The target was a lipocalin-like domain-containing protein from Chitinophaga.

Target sequence: MRTLILLFAAALMGACSSRSDNNAPGSVPAGTWRVTHFSERGSDETGDFSGYVFTFAANGSATAVKATTSKTGSWSMSSNNTRFNIDFGAKTDANKPLGELTDDWVIISITNNEIKLTDDNTSSAEFLTFGKN

Starting minibinder sequence: DEETERRIEEILERFEETMEILAKREEEALAYARSGKGSPKIVANYLSELGEFAFAALRNALEEIERLLQ

Co-folded model of the target and the binder:
Amino acid sequence: MRTLILLFAAALMGACSSRSDNNAPGSVPAGTWRVTHFSERGSDETGDFSGYVFTFAANGSATAVKATTSKTGSWSMSSNNTRFNIDFGAKTDANKPLGELTDDWVIISITNNEIKLTDDNTSSAEFLTFGKN
Amino acid sequence: DEETERRIEEILERFEETMEILAKREEEALAYARSGKGSPKIVANYLSELGEFAFAALRNALEEIERLLQ
């Protein structure tokens, strides 16, 4: 582990005390969601998802709706609660922007109001946050 | 008890794995900054995102442990 990030994390532990309403990992993300952050290597692409409303149904169905357009895909969570998997079809130019969400995302945190995800690809460095509507 | 200790170890292992991913990205961000090839805004956003997500991961791990110790 690189010492810079460890030192940063240790400093934050000593300097910060806040409470939040977290759900346990593995909770079904009920309600509707919007992308509040999407970036690749520091390049902010959040605006590509403007107007999309997402749902993650208990049966594993995911939907994305913008105006009169909708797309159905799937989602799942790994049994050890490390991955939040999303599939809206292939990552191709023809399937942008929704195809950009297709991945086995690493879970940073899931709360009642926020889903923070990142990929584990060292070259793409994607950060994805859903906020609850 | 032993089940609670095991669950804490799992939380810490996930946290460590997450921090390793972010540490590799920090190395890449710093190399990119030193190269002079990226715009200052993009480099600053990249480093800021790394800090935000590292803090979120730490907070999540601590909150999971706190719930186990209630």

All structures here were computed, and every gain, loss or neutral effect is an estimate rather than a measurement.

The first candidate, R14->E with K24->Y, was a poorer predicted binder than the starting design, which remained the reference. Both edits lay in the binder's first helix. E14 rested on target T82 as the arginine had, and Y24 packed on target T122, which the lysine had only grazed. Binder N45 lost its contact with target G42. Both edits removed positive charge, which may have mattered near the target's acidic D119 and D120, but their effects could not be separated.

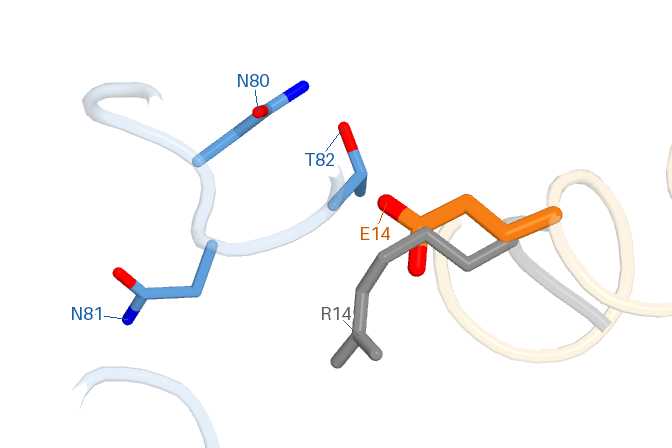
R14->E beside target N80, N81 and T82, with the old side chain gray, the new one orange and target residues blue. Throughout, dashed lines are the polar contacts of just the one model drawn; the text follows the consensus of the predictions, so the two can differ.

With E16->P, predicted binding was weaker. The glutamate had only brushed target M1, and the proline made no steady contact. Proline lacks the backbone NH that a helix needs, so it probably disturbed the first helix, which would fit the accompanying shift in pose.

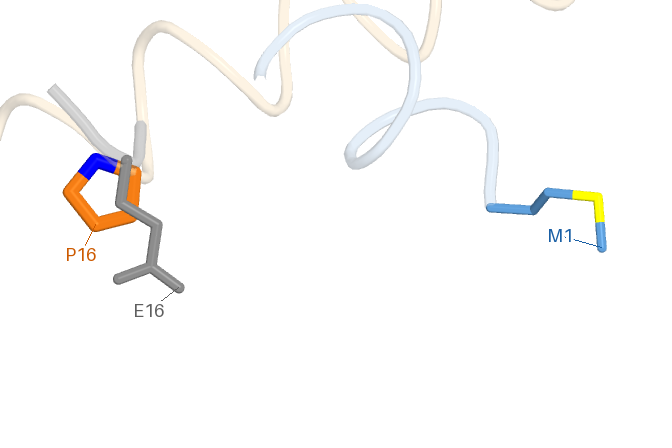
E16->P near target M1.

L50->I, in the second helix, was predicted to be beneficial and became the reference. The leucine had packed on target F127; the isoleucine kept that contact and also reached target I5, while binder R25 gained a hydrogen bond to the backbone of target E126. The differently branched side chain may simply have fitted this hydrophobic spot better.

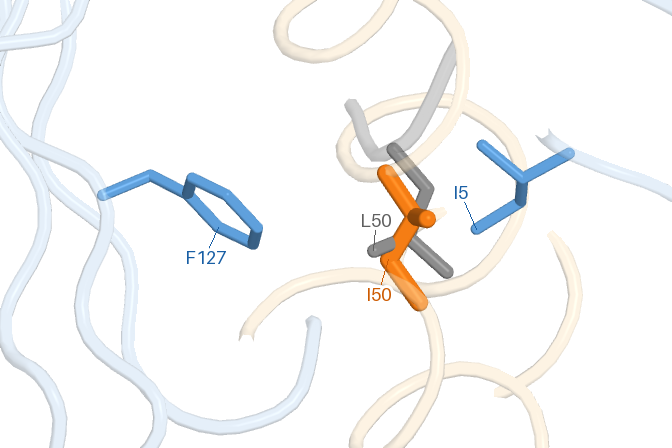
L50->I with target I5 and F127.

The candidate carrying E26->F and Y46->W scored above the reference and replaced it. E26 had lain against target I5, whereas F26 had no steady partner. W46 kept the tyrosine's packing on target loop residues R41, G42 and A125 but gave up F127. The contacts did not explain the gain. The broader indole may have covered the loops better, but neither edit was tested alone.

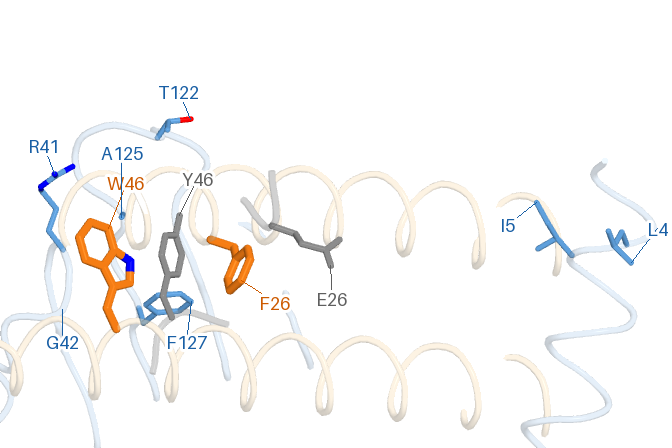
Y46->W and E26->F, with target I5, R41, G42, A125 and F127 among the residues drawn.

R67->E was predicted to be neutral and was not kept. Near the binder's C-terminus, the arginine had made only glancing contact with target N22, N23 and P25, and the glutamate made no lasting contact, so there was apparently little to lose.

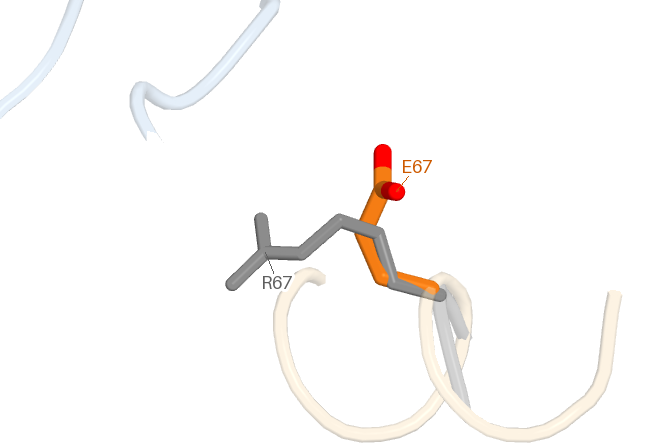
R67->E, with the old binder laid onto the new pose and no target residue close enough to draw.

Combining I50->K with E63->F gave a far poorer predicted binder, for which no reliable pose emerged. I50 had packed on target F127, while E63 had merely skimmed target R19 and N22. Forcing a charge into the hydrophobic contact at F127 was the likelier cause, although the lysine was not tried by itself.

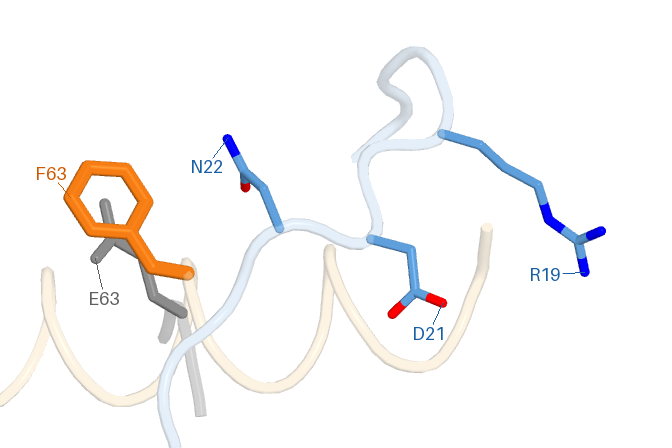
E63->F near target R19, D21 and N22.

E13->D with F53->Y scored level with the reference, which stayed in place. Binder position 13 had no steady contact in either form. Y53 preserved the phenylalanine's packing on I108, K116 and F127 of the target's strands and added a hydrogen bond to target T129, and binder L58 picked up target L12. The hydroxyl was accommodated, but with no net benefit in this pairing.

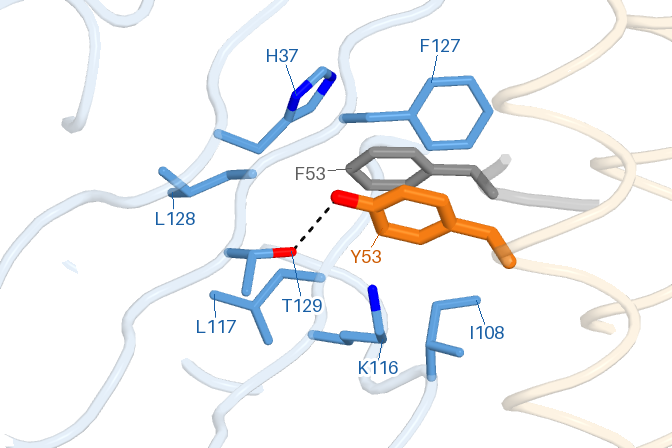
F53->Y among target I108, K116, F127 and T129.

Predicted binding was essentially unchanged by E63->R and E66->D, and neither was retained. R63 traded the glutamate's faint contacts for a salt bridge with target D21, and D66 touched target S18 where E66 had held nothing steadily. Such peripheral contacts are probably well solvated and worth little.

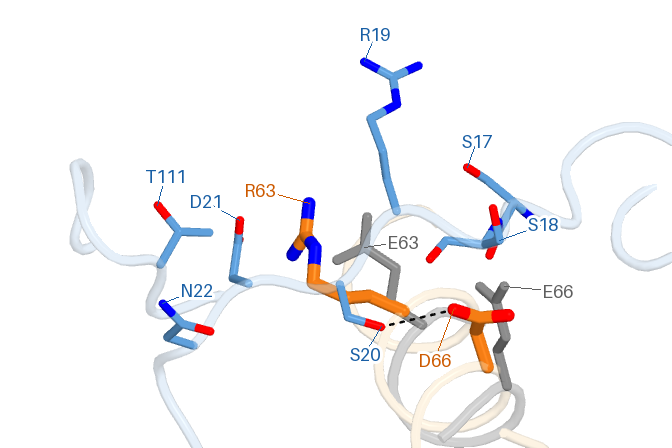
E63->R and E66->D alongside target S18, R19, D21 and N22.

The pair I21->E and K24->E was predicted to bind far worse. I21 had packed on target V106 and D120; E21 lost that packing and set its carboxylate close to that of D120. E24 still lay on target T122 and added a hydrogen bond to it. The pose shifted, bringing binder T18 and L22 onto target I108. Lost hydrophobic contact and charge repulsion at position 21 offered the simplest explanation, though the extra acid at 24 may have contributed.

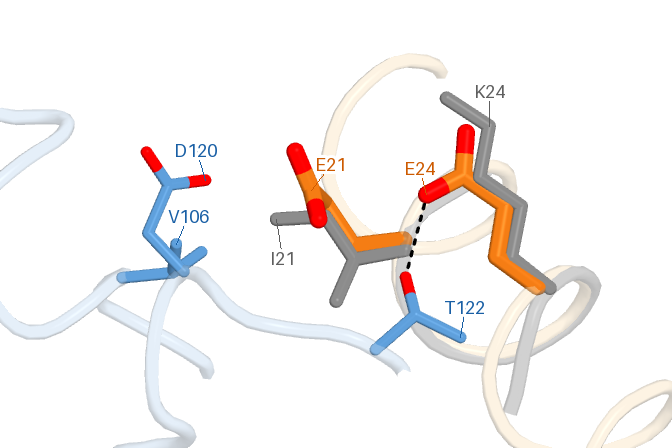
I21->E and K24->E with target V106, D120 and T122, the old binder laid onto the new pose.

E49->H was predicted to be deleterious. Binder E49 had hydrogen-bonded to both H37 and S39 on a target strand. The histidine kept the bond to H37 and the packing on H37 and F127, but lost S39, and binder E52 ended up near the like-charged target E114. A carboxylate seemed better suited to bridging H37 and S39, and new contacts from binder R25 and F53 did not compensate.

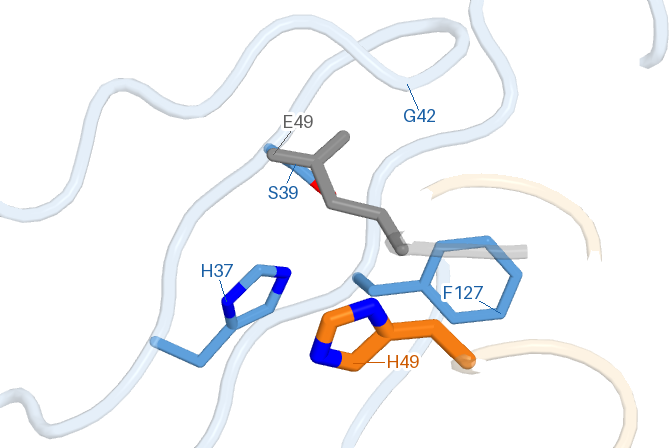
E49->H with target H37, S39 and F127.

F53->D together with E66->L scored far below the reference. Binder position 66 had no steady contact before or after. D53 formed a salt bridge with target K116 and still touched I108 and F127, but the pose moved, binder L22 came off F127, and binder E52 lost its own salt bridge to K116. Most likely a small, charged side chain could not replace an aromatic ring on this largely hydrophobic patch.

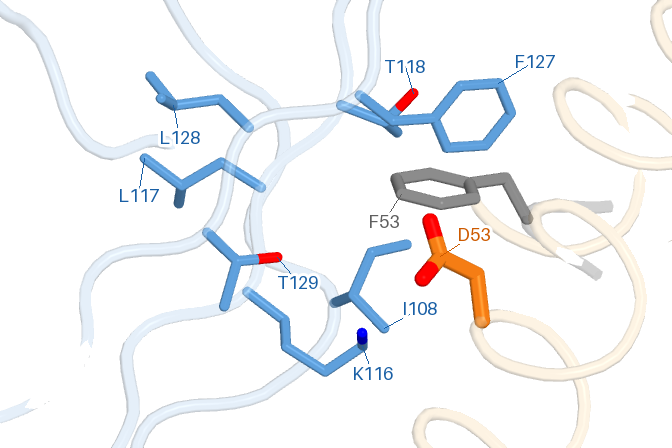
F53->D among target I108, K116 and F127.

R67->Y made no appreciable difference to predicted binding and was set aside. The arginine's fleeting contacts with target N22, N23 and P25 disappeared, and the tyrosine found no steady replacement.

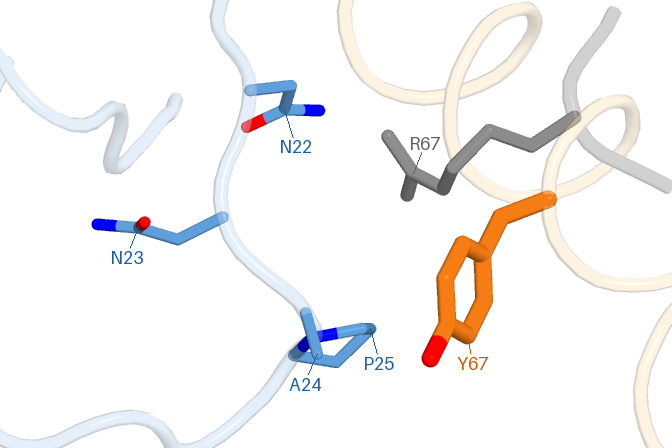
R67->Y near target N22, N23, A24 and P25.

A candidate with L12->W and R67->W was predicted to bind about as well as the reference and was not adopted. Binder position 12 stayed clear of the target. W67 did settle on target P25, which the arginine had only grazed, but aromatic bulk at this edge appeared to add little.

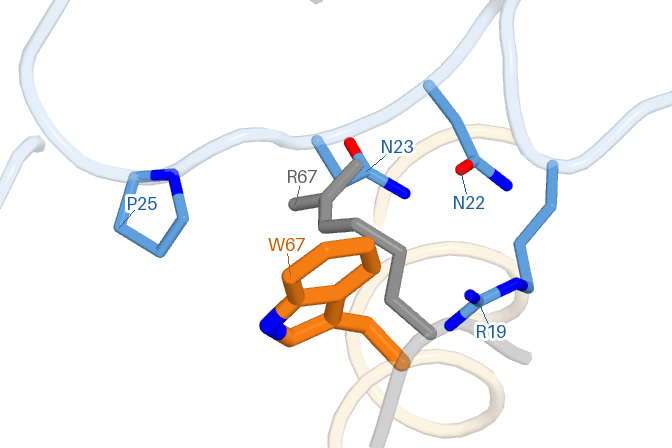
R67->W near target R19, N22, N23 and P25.

E63->D was predicted to be neutral, leaving the reference as it was. The shorter acid lost the slight contacts with target R19 and N22, suggesting that these had contributed little.

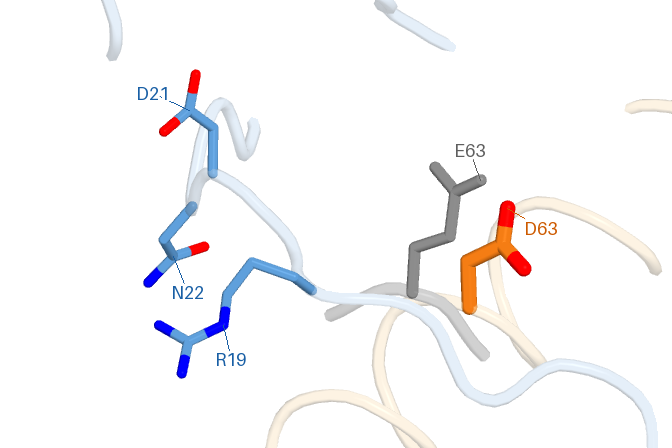
E63->D near target R19, D21 and N22.

With R25->Y and F53->Y, predicted binding was stronger, and this candidate became the reference. R25 had hydrogen-bonded to target T118 and the D119 backbone, formed a salt bridge with D119 and packed on D119 and A125. Y25 kept those hydrogen bonds, exchanged the salt bridge for a hydrogen bond to the D119 side chain, and laid its ring on target T122, A125 and F127. Y53 again bonded to target T129 and now also touched H37. Since F53->Y had been neutral alongside E13->D, the gain probably came from Y25 combining polar bonds with wider packing, although the tyrosines may have acted together.

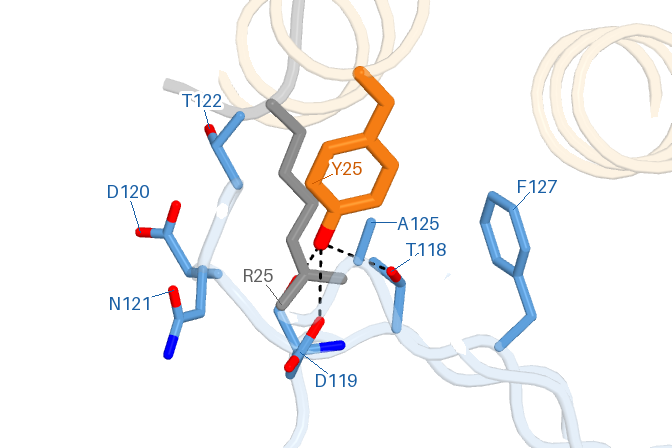
R25->Y with target T118, D119, T122, A125 and F127.

K24->R with L47->F scored about the same as this reference and was not carried forward. R24 formed a salt bridge with target D120, where the lysine had just brushed T122, and binder position 47 stayed out of steady contact. Binder M19 and L58 also gained packing on the target's hydrophobic N-terminal stretch, yet these additions brought no net change.

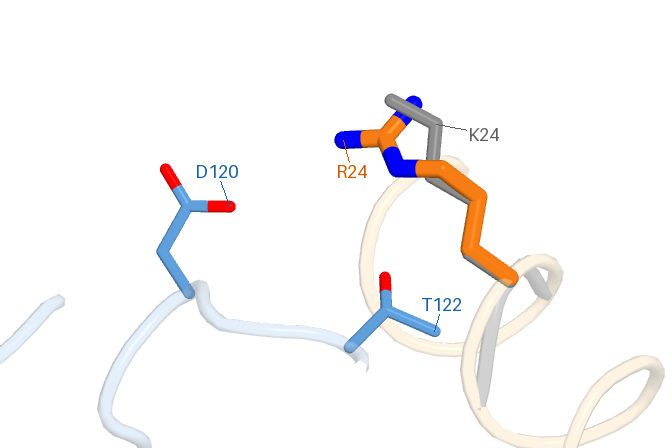
K24->R with target D120 and T122, the old binder laid onto the new pose.

R14->N and E49->D together were predicted to be neutral and were not kept. N14 retained only a trace of the arginine's contact with target T82. D49 lost the packing on target H37 but stayed on F127 and, unlike histidine, kept the hydrogen bonds to both H37 and S39. Binder Y25 moved its backbone hydrogen bonding from target D119 to D120 and N121.

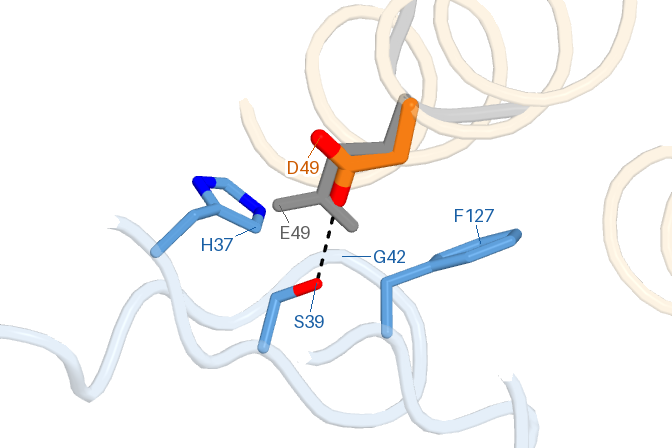
E49->D with target H37, S39 and F127, the old binder laid onto the new pose.

Pairing E49->D with R67->E left predicted binding much the same, so the reference stood. Binder position 67 had no steady partner either way, and binder N45 gained packing on target G42. D49 once more bridged target H37 and S39, supporting the idea that the carboxylate mattered more than the length of the side chain.

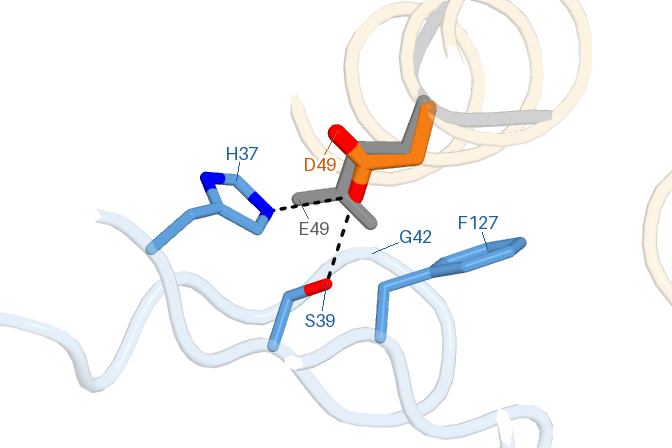
E49->D near target H37, S39, G42 and F127, with the old binder laid onto the new pose.

The best design overall carried L50->I, E26->F, Y46->W, R25->Y and F53->Y. It was a far better predicted binder than the start, with a confidently modelled interface.

Final sequence: DEETERRIEEILERFEETMEILAKYFEEALAYARSGKGSPKIVANWLSEIGEYAFAALRNALEEIERLLQ

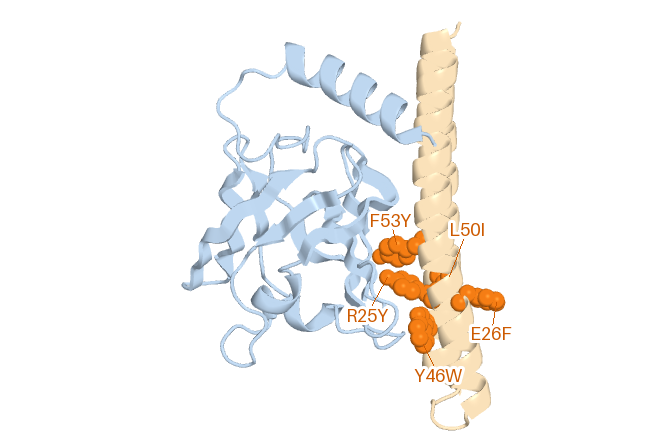
The final complex, with the target pale blue, the binder pale orange and side chains that differ from the start as orange spheres.

Taken together, the predictions favored hydrophobic cover for the target's strands around F127, I108 and V106, supplied by binder I21, L22, I50 and an aromatic ring at 53. Against the target's loops, they favored a tyrosine at 25 that both packed and hydrogen-bonded around T118 and D119, and the best design placed W46 over R41, G42 and A125. Position 49 was best served by a carboxylate, glutamate or aspartate, bridging target H37 and S39. Salt bridges from binder E52 to target K116 and from binder E28 to target R41 flanked this core, though neither residue was varied.

The predictions argued against proline within the first helix, histidine at 49, and charges at 21, 50 or 53, each of which appeared in a pair that fared far worse. New contacts from binder positions 63, 66 and 67 brought no predicted gain, even when they included a salt bridge.